# Shaping a nanobody against abasic site processing protein

The target was abasic site processing protein: MCNLYNITTNHEAMRRLFPKFGDVTNRFDPQLDVYPDYPAPVLRNLPDGEHELAHLRWGMPTPPIYVKGEADSGVTNIRNLTSPHWRRWQGVESRCVVPATSFSEYGQELDSKTKRKPLHWFALNEERPLFAFAGIWTTWKGVRKKKEGPVEVDIFGFLTTEPNAVVKPVHPKAMPVILRTTEEIDTWLRAPWDEAKDMQKPLPDADLIDLTPSNDNEEQTSLI

The starting nanobody, numbered sequentially rather than by an antibody scheme: QVQLVESGGGLVQAGGSLRLSCAASGSGVYFFALGWYRQAPGKQRELVAAINLFGFPAYADSVKGRFTISRGNAKNTVYLQMNSLSVEDTAVYYCAADKITGLGGTSTSSDILYWGQGTQVTVSS

Backbone model:
């Protein structure tokens, strides 16, 4: 399951959106890694049919049968939106899209040099252009962390599908549902479920790469 | 069809500030990348700042740190806050909208789908 994704506002992503744009740097942080329960930017539907960019916490409510204590750590990835627990958020009022430039999955085998399961990063290409996950959101009242106590917050999660041939060798169970165009985003946000469900499919193999040569992991220890 | 209406231009002294607004309307306009271009006399129209549907901005080097682009939550209005203005910022400022087929799609000023009529900004010394 994807429990770490990245949003990086880099020059190459901006050049692709604005090709006459010279060498410019944004005033945002150069990298944002999103972990479970982190606030992240999400473009969501509102009940009145408008759209809103907001920061939501990553993790939908856990099905009650799986809650093991006082805190609900949340569900980050959703496979079956027609199941009894999830279908309450199937409607357009609960849809959102989650911007990202890459996502990660742990490999299945320990690396002989590091003695850890390697973390693989996937992107549309080496330039890491923006894409979005097909997501759902809700307002939630509950306990996420025992120390924090009860909260009322807006939360999100995103849909998964079967892995394509790029992801499957790394993570054989699932990959995120990826939207690449404003038309796909518009369809996910506005279409009834009978239409929107057809978007729950893997990205074509040719349109995703594994960025993780072993030297990237060795060289990307943080300079933060 | 998308319509773009600029406002907020005018005369300002060097070192001053000005805020431009662009009201965008039309079907699907929220999903366009919106931006500000400017054209000084005798110069080509150049990108100043742009903002995508997720609110991620980009700036030309000449305005970085002085100008801020933003997008209203509930309205398709884009703002350009211009601080520390100098004579070199004198230009007609245009709001522009680009339909990006991919989130990382490319376009040029010749590929912009919609332009506003422009608003004059004049910075006196």
């Amino acid at each position: 399951m994807c429990n770490l994704y990245n949003i990086t506002t880099n020059h190459e992503a901006m050049r692709r959106l604005f090709p006459k744009f010279g060498d410019v740097t944004n005033r945002f942080d150069p990298q944002l890694d999103v972990y479970p329960d982190y606030p992240a930017p999400v473009l969501r539907n509102l009940p009145d049919g408008e759209h809103e960019l907001a920061h939501l916490r990553w993790g939908m409510p856990t099905p009650p049968i799986y809650v093991k204590g006082e805190a609900d750590s949340g569900v980050t990835n959703i496979r079956n939106l027609t199941s009894p627990h999830w279908r309450r958020w199937q409607g357009v009022e609960s849809r959102c899209v989650v911007p990202a430039t890459s996502f990660s999955e742990y490999g299945q085998e320990l690396d002989s040099k590091t003695k850890r399961k390697p973390l693989h990063w996937f992107a549309l290409n080496e330039e890491r252009p923006l894409f979005a996950f097909a997501g759902i959101w809700t307002t939630w009242k509950g306990v996420r962390k025992k120390k924090e106590g009860p909260v009322e917050v807006d939360i999100f999660g995103f849909l998964t599908t079967e892995p394509n041939a790029v992801v499957k060798p790394v993570h054989p169970k699932a990959m995120p549902v990826i939207l690449r165009t404003t038309e796909e985003i518009d369809t996910w946000l506005r279409a009834p479920w009978d239409e929107a469900k057809d978007m729950q499919k893997p990205l074509p193999d040719a349109d995703l790469i594994d960025l993780t040569p072993s030297n990237d992991n060795e060289e990307q220890t943080s300079l933060i | 069809q998308v319509q773009l209406v600029e406002s907020g231009g005018g005369l300002v002294q060097a070192g001053g500030s000005l805020r431009l607004s662009c009201a965008a309307s039309g079907s699907g306009v929220y999903f366009f990348a919106l931006g500000w271009y400017r054209q000084a006399p005798g110069k080509q129209r150049e990108l100043v700042a742009a903002i995508n549907l997720f609110g991620f901005p980009a700036y030309a080097d000449s305005v970085k740190g002085r100008f801020t682009i933003s997008r209203g939550n509930a309205k398709n209005t884009v703002y350009l806050q211009m601080n520390s203005l100098s004579v070199e910022d004198t230009a007609v400022y245009y709001c522009a909208a680009d339909k990006i087929t991919g989130l990382g799609g490319t376009s040029t000023s010749s590929d912009i789908l919609y332009w506003g009529q422009g608003t004059q900004v004049t910075v006196s010394s």

All structures and binding outcomes here were computed, not measured.

## The CDR3 loop

The first mutant changed binder glycine 105 to leucine and threonine 106 to glutamate. Gly105 grazed target Arg16 and Leu17, while Thr106 lay against Arg16 and shared a backbone hydrogen bond with it. Predicted binding was far weaker, so the starting design remained the reference, the design to beat. No reliable complex emerged. The loop may lack room here, though either edit could have been responsible.

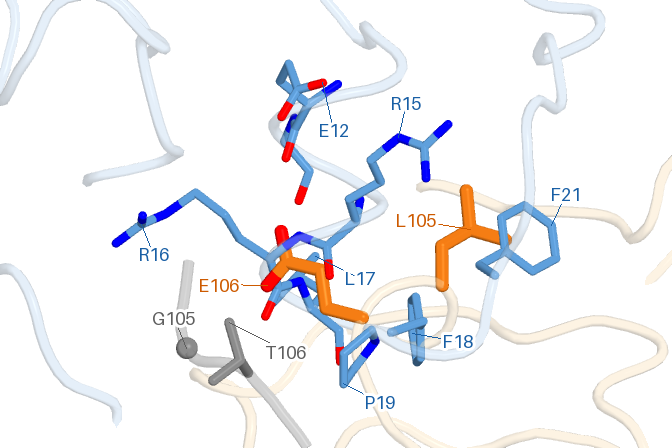
Gly105 to leucine and Thr106 to glutamate, overlaid on the earlier pose near target Arg16 and Leu17, with old side chains gray, new ones orange and target residues blue. In every panel, a dashed line is a polar contact in that particular model; the discussion ignores those that don't recur across predictions.

Next, binder leucine 113, which had no consistent target contact, became aspartate. This mutant ranked better and became the reference. Asp113 formed a salt bridge with target Lys20, and binder Asp98 also settled against that lysine. The charge pairing probably explained the gain.

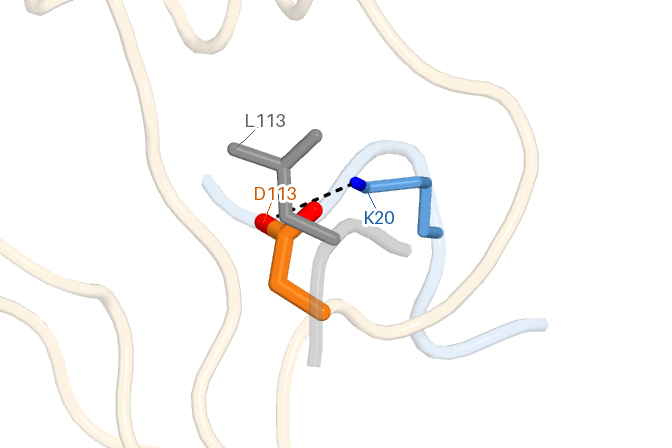
Leu113 to aspartate, with target Lys20.

## CDR1 and CDR2 along the target helix

Binder phenylalanine 31 to leucine came with proline 57 to threonine. Phe31 rested on target Thr182, Asp186 and Leu189, and Pro57 brushed target Met14 and Phe28. The pair was predicted to be advantageous and was carried forward. Leu31 met target Thr182, Ile185 and Asp186, while Thr57 made only light contacts. Binder Tyr30 gained a hydrogen bond to Asp186 and contact with Leu189. A smaller residue 31 may have let its neighbor settle onto the helix, but neither edit was tested alone.

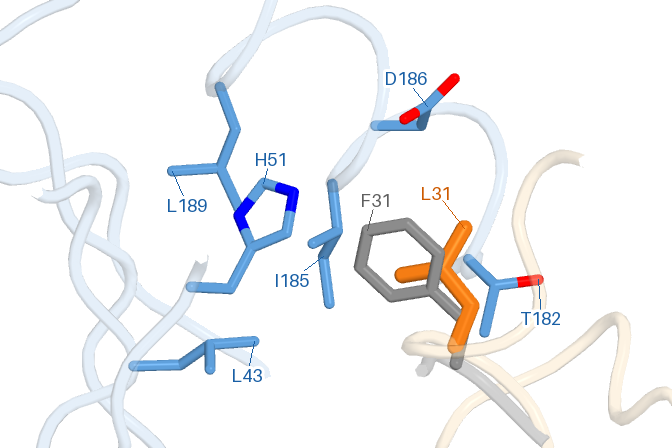
Phe31 to leucine, with target Thr182, Ile185, Asp186 and Leu189.

Binder leucine 53, which lightly touched target Leu43 and Ile185, was changed to isoleucine. The mutant was predicted to bind worse and was set aside. Ile53 added a faint contact with the target's own Leu53, but binder Leu31 lost its packing against target Thr182 and Ile185. Branching nearer the backbone may have disturbed the neighboring loop.

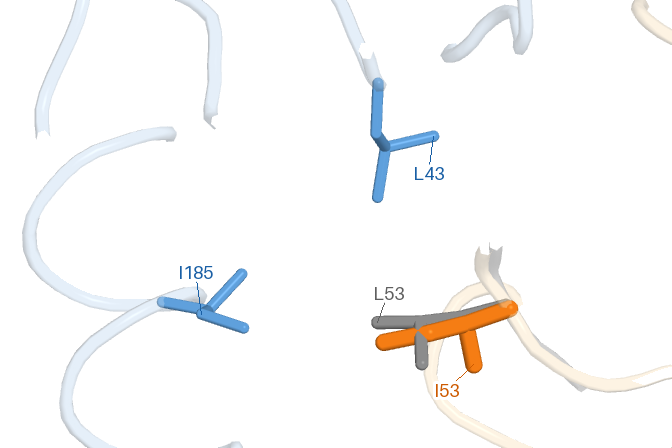
Binder Leu53 to isoleucine, with target Leu43 and Ile185.

## Around target Thr182 and Ile185

Another mutant combined binder isoleucine 100 to leucine with serine 107 to proline. Ile100 sat against target Pro19 and made a backbone hydrogen bond to target Thr182, while Ser107 skimmed target Pro19 and Lys20. It ranked worse than the reference. Both new residues packed against Pro19, but binder Thr101 lost its backbone hydrogen bond with Thr182, which perhaps outweighed the added packing.

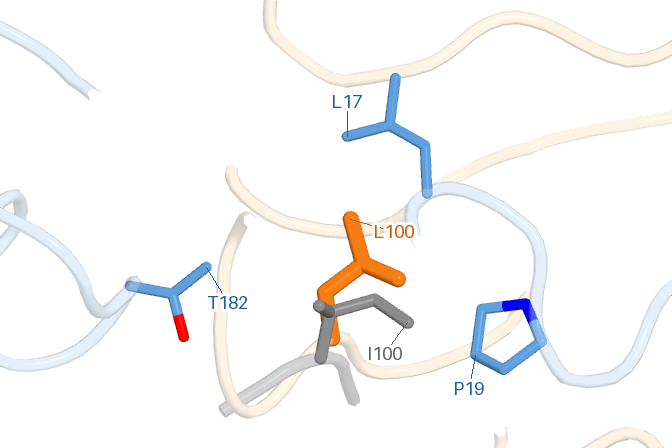
Ile100 to leucine, with target Leu17, Pro19 and Thr182.

Binder leucine 53, at the edge of target Leu43 and Ile185, was then changed to histidine. Predicted binding was much weaker, and the leucine stayed. The nanobody could not be placed with confidence. As with isoleucine, shape may have mattered, and a polar ring would also suit these greasy neighbors poorly.

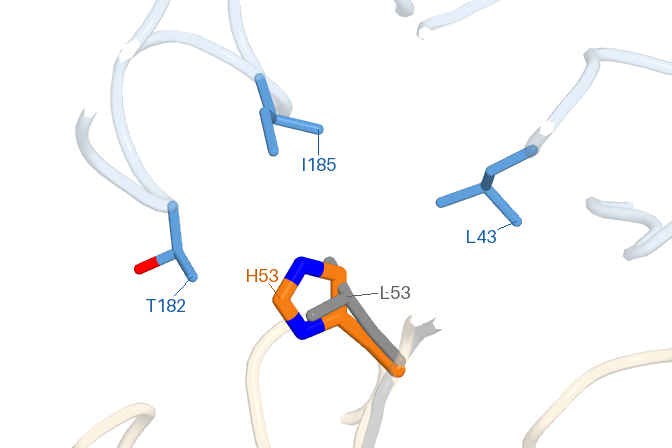
Binder Leu53 to histidine, overlaid on the earlier pose near target Leu43, Thr182 and Ile185.

Binder threonine 101 to proline altered a residue whose backbone was hydrogen-bonded to that of target Thr182. The edit was predicted to be severely damaging and was dropped. Pro101 only grazed target Thr181 and Glu183. Proline has no amide hydrogen and restricts the backbone, either of which could explain the missing bond.

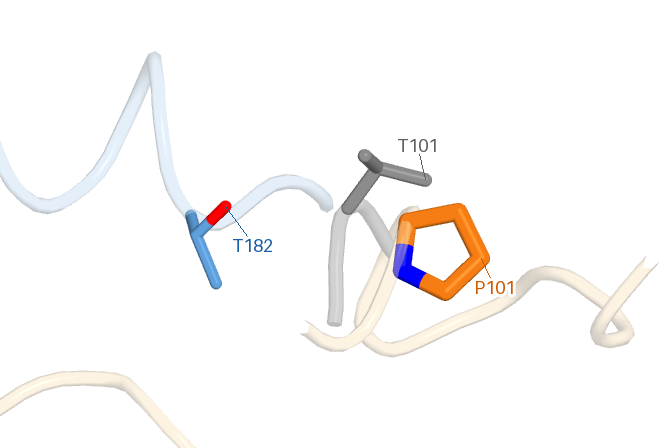
Thr101 to proline, with target Thr182.

## The hydrophobic pocket and adjoining helix

Binder phenylalanine 54, nestled among target Leu43, Val97, Pro99, Leu130 and Ile185, became tryptophan. This ranked worse, leaving the reference unchanged. Trp54 kept those contacts and reached target Ala132, but binder Leu31 lost contact with Ile185, as did binder Leu103 with Leu130. The larger ring probably displaced the surrounding packing.

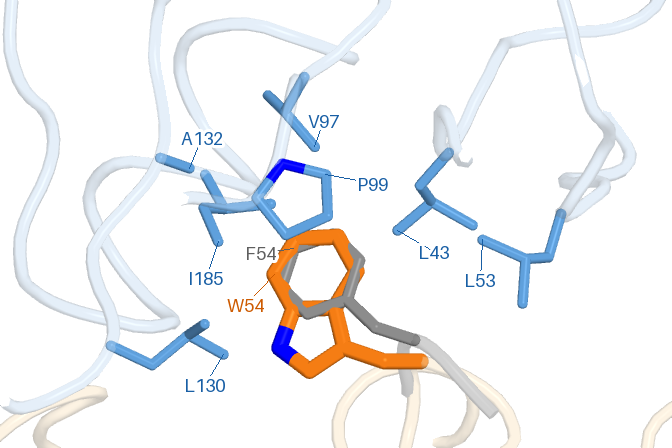
Phe54 to tryptophan, with target Leu43, Val97, Pro99, Leu130, Ala132 and Ile185.

Binder leucine 31 to histidine was paired with serine 110 to glutamine. Leu31 lay on target Thr182, Ile185 and Asp186, whereas Ser110 just reached target Lys20. The mutant was predicted to bind far worse and was discarded. It gave no dependable pose. Losing a nonpolar contact on the helix was a plausible cause, though the glutamine could have contributed.

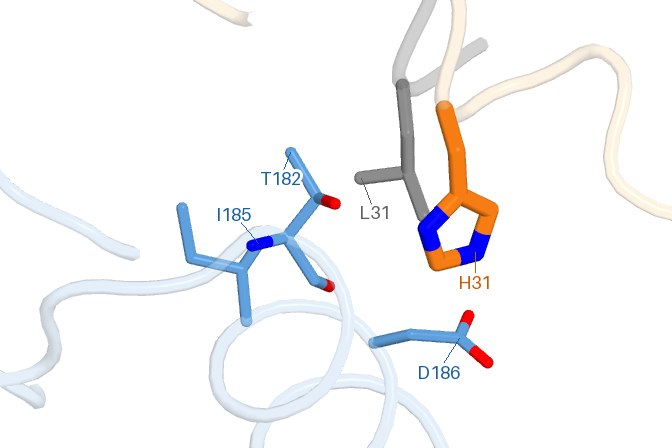
Leu31 to histidine, overlaid on the earlier pose near target Thr182, Ile185 and Asp186.

## CDR3's edges and CDR1

Binder threonine 108 to serine removed a methyl group from a residue with no lasting target contact. Predicted binding was about the same, and the reference kept threonine. Ser108 only brushed target Lys20, suggesting that little depended on the methyl.

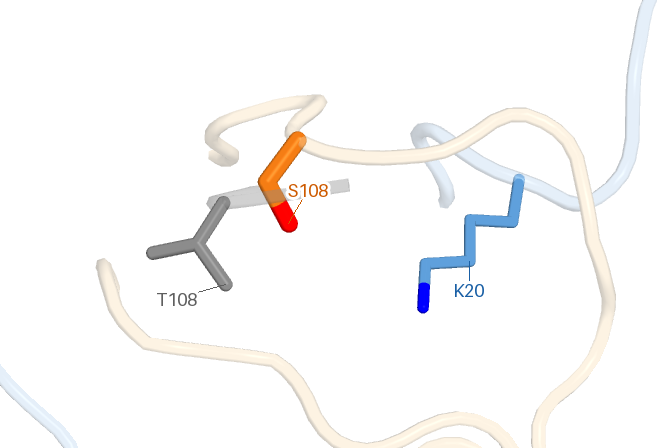
Thr108 to serine, with target Lys20.

The next edits were binder leucine 31 to tyrosine and glycine 104 to glutamate. Leu31 packed against the target helix, and Gly104 lightly touched target Arg16, Pro129 and Leu130. Together they ranked far worse, and neither was kept. Tyr31 hydrogen-bonded to target His51 and Asp186, and Glu104 formed a salt bridge with target Arg180. However, binder Tyr30 lost its hold on target Asp186 and Leu189. A ring at 31 may have crowded Tyr30, or the loop may have needed glycine's flexibility.

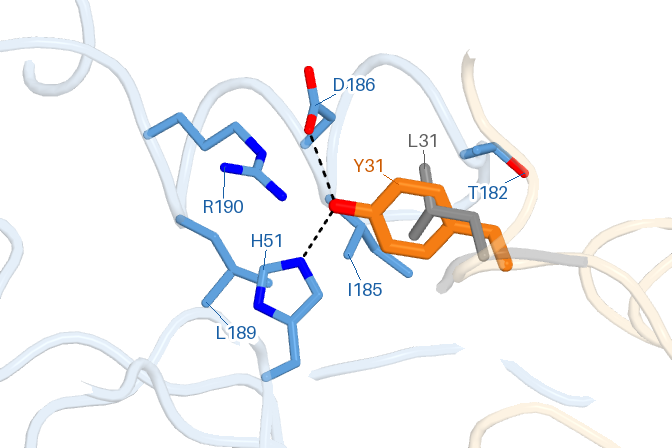
Leu31 to tyrosine, with target His51, Thr182, Ile185 and Asp186.

## The pocket and neighboring loops

Binder phenylalanine 54 to tyrosine added a hydroxyl to the ring held by target Leu43, Val97, Pro99, Leu130 and Ile185. Predicted binding was far weaker, so phenylalanine remained. No convincing complex was found. The pocket seemed to disfavor extra bulk, as with tryptophan, and burying a hydroxyl without a partner would cost more still.

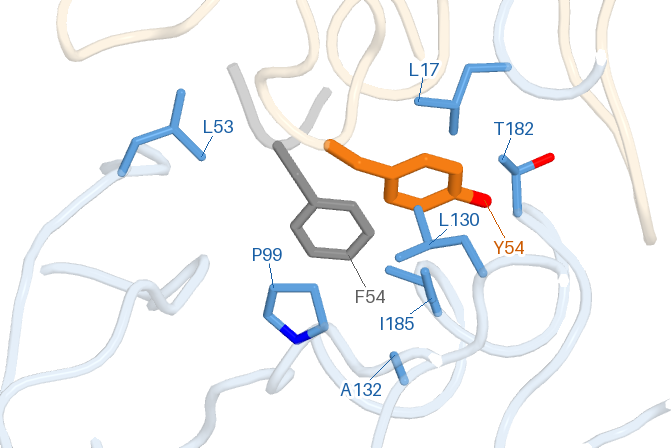
Phe54 to tyrosine, overlaid on the earlier pose near target Pro99, Leu130, Ala132 and Ile185.

Binder phenylalanine 32 to alanine accompanied isoleucine 100 to leucine. Phe32 had no stable target contact, while Ile100 engaged target Pro19 and Thr182. The combination was predicted to be highly damaging and was rejected. Without a trustworthy pose, contacts could not explain it. Phe32 might have supported the binder's loops from within, but its effect was not isolated.

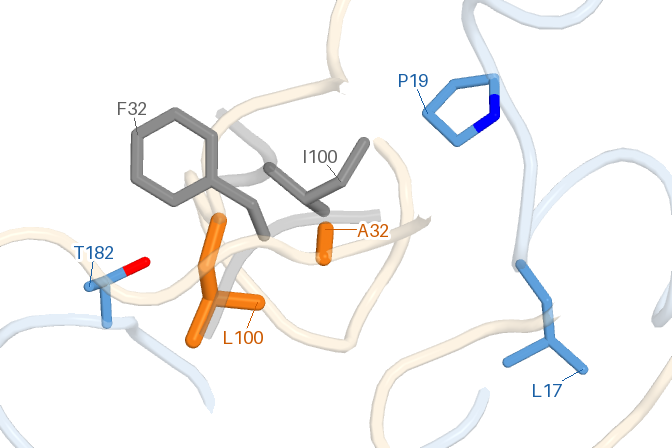
Ile100 to leucine and Phe32 to alanine, with target Leu17, Pro19 and Thr182.

## The rim of the interface

Binder tyrosine 59, in glancing contact with target Val24 and Thr25, became valine. The edit was predicted to be tolerated, ranking about level with the reference, and was not adopted. Val59 skimmed the same residues and target Arg27, so the ring apparently contributed little.

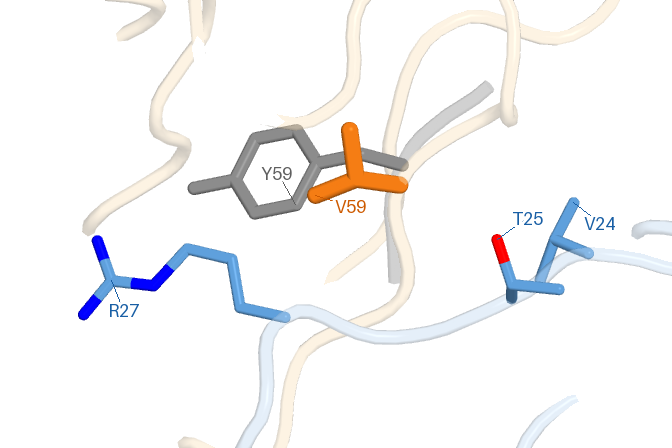
Tyr59 to valine, with target Val24, Thr25 and Arg27.

Binder glycine 102, which grazed target Arg180 and Thr181, became glutamate. Predicted binding was stronger, and this mutant became the reference. Glu102 still touched both only lightly, with no salt bridge. Elsewhere, binder Thr101 gained another hydrogen bond to target Thr182, binder Tyr37 bonded to the backbone of target Phe21, and binder Ser109 met target Lys20. Replacing glycine may have steadied the loop, since the local contacts did not explain the gain.

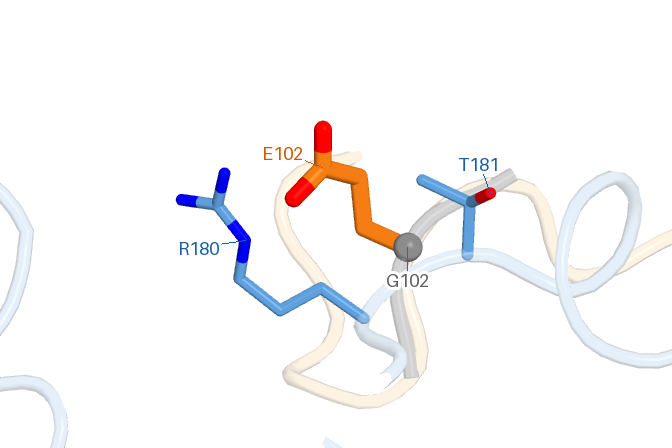
Gly102 to glutamate, with target Arg180 and Thr181.

## The whole interface

The best design ranked far better than the start and carried Leu31, Thr57, Glu102 and Asp113: QVQLVESGGGLVQAGGSLRLSCAASGSGVYLFALGWYRQAPGKQRELVAAINLFGFTAYADSVKGRFTISRGNAKNTVYLQMNSLSVEDTAVYYCAADKITELGGTSTSSDIDYWGQGTQVTVSS

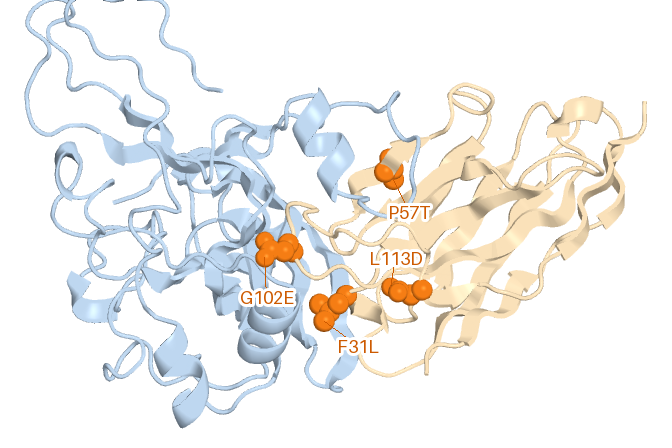
The final complex, with the target pale blue, the binder pale orange and side chains that differ from the start as orange spheres.

The predictions favored a closely fitted hydrophobic center: binder Phe54 in the pocket, leucine beside it at 53, and Leu103 against target Leu130 and Ile185. Along the helix, they favored binder Tyr30 bonded to target Asp186 and probably leucine at 31, although that position never changed alone.

Around this center, they favored backbone hydrogen bonds from binder Ile100 and Thr101 to target Thr182, glutamate at binder 102, and acidic side chains at binder 98 and 113 facing target Lys20. Binder positions 108 and 59 tolerated the smaller residues tried. The predictions argued against larger or more polar rings at 54, isoleucine or histidine at 53, proline at 101 and, less certainly, rings at 31 or bulk at 105 and 106.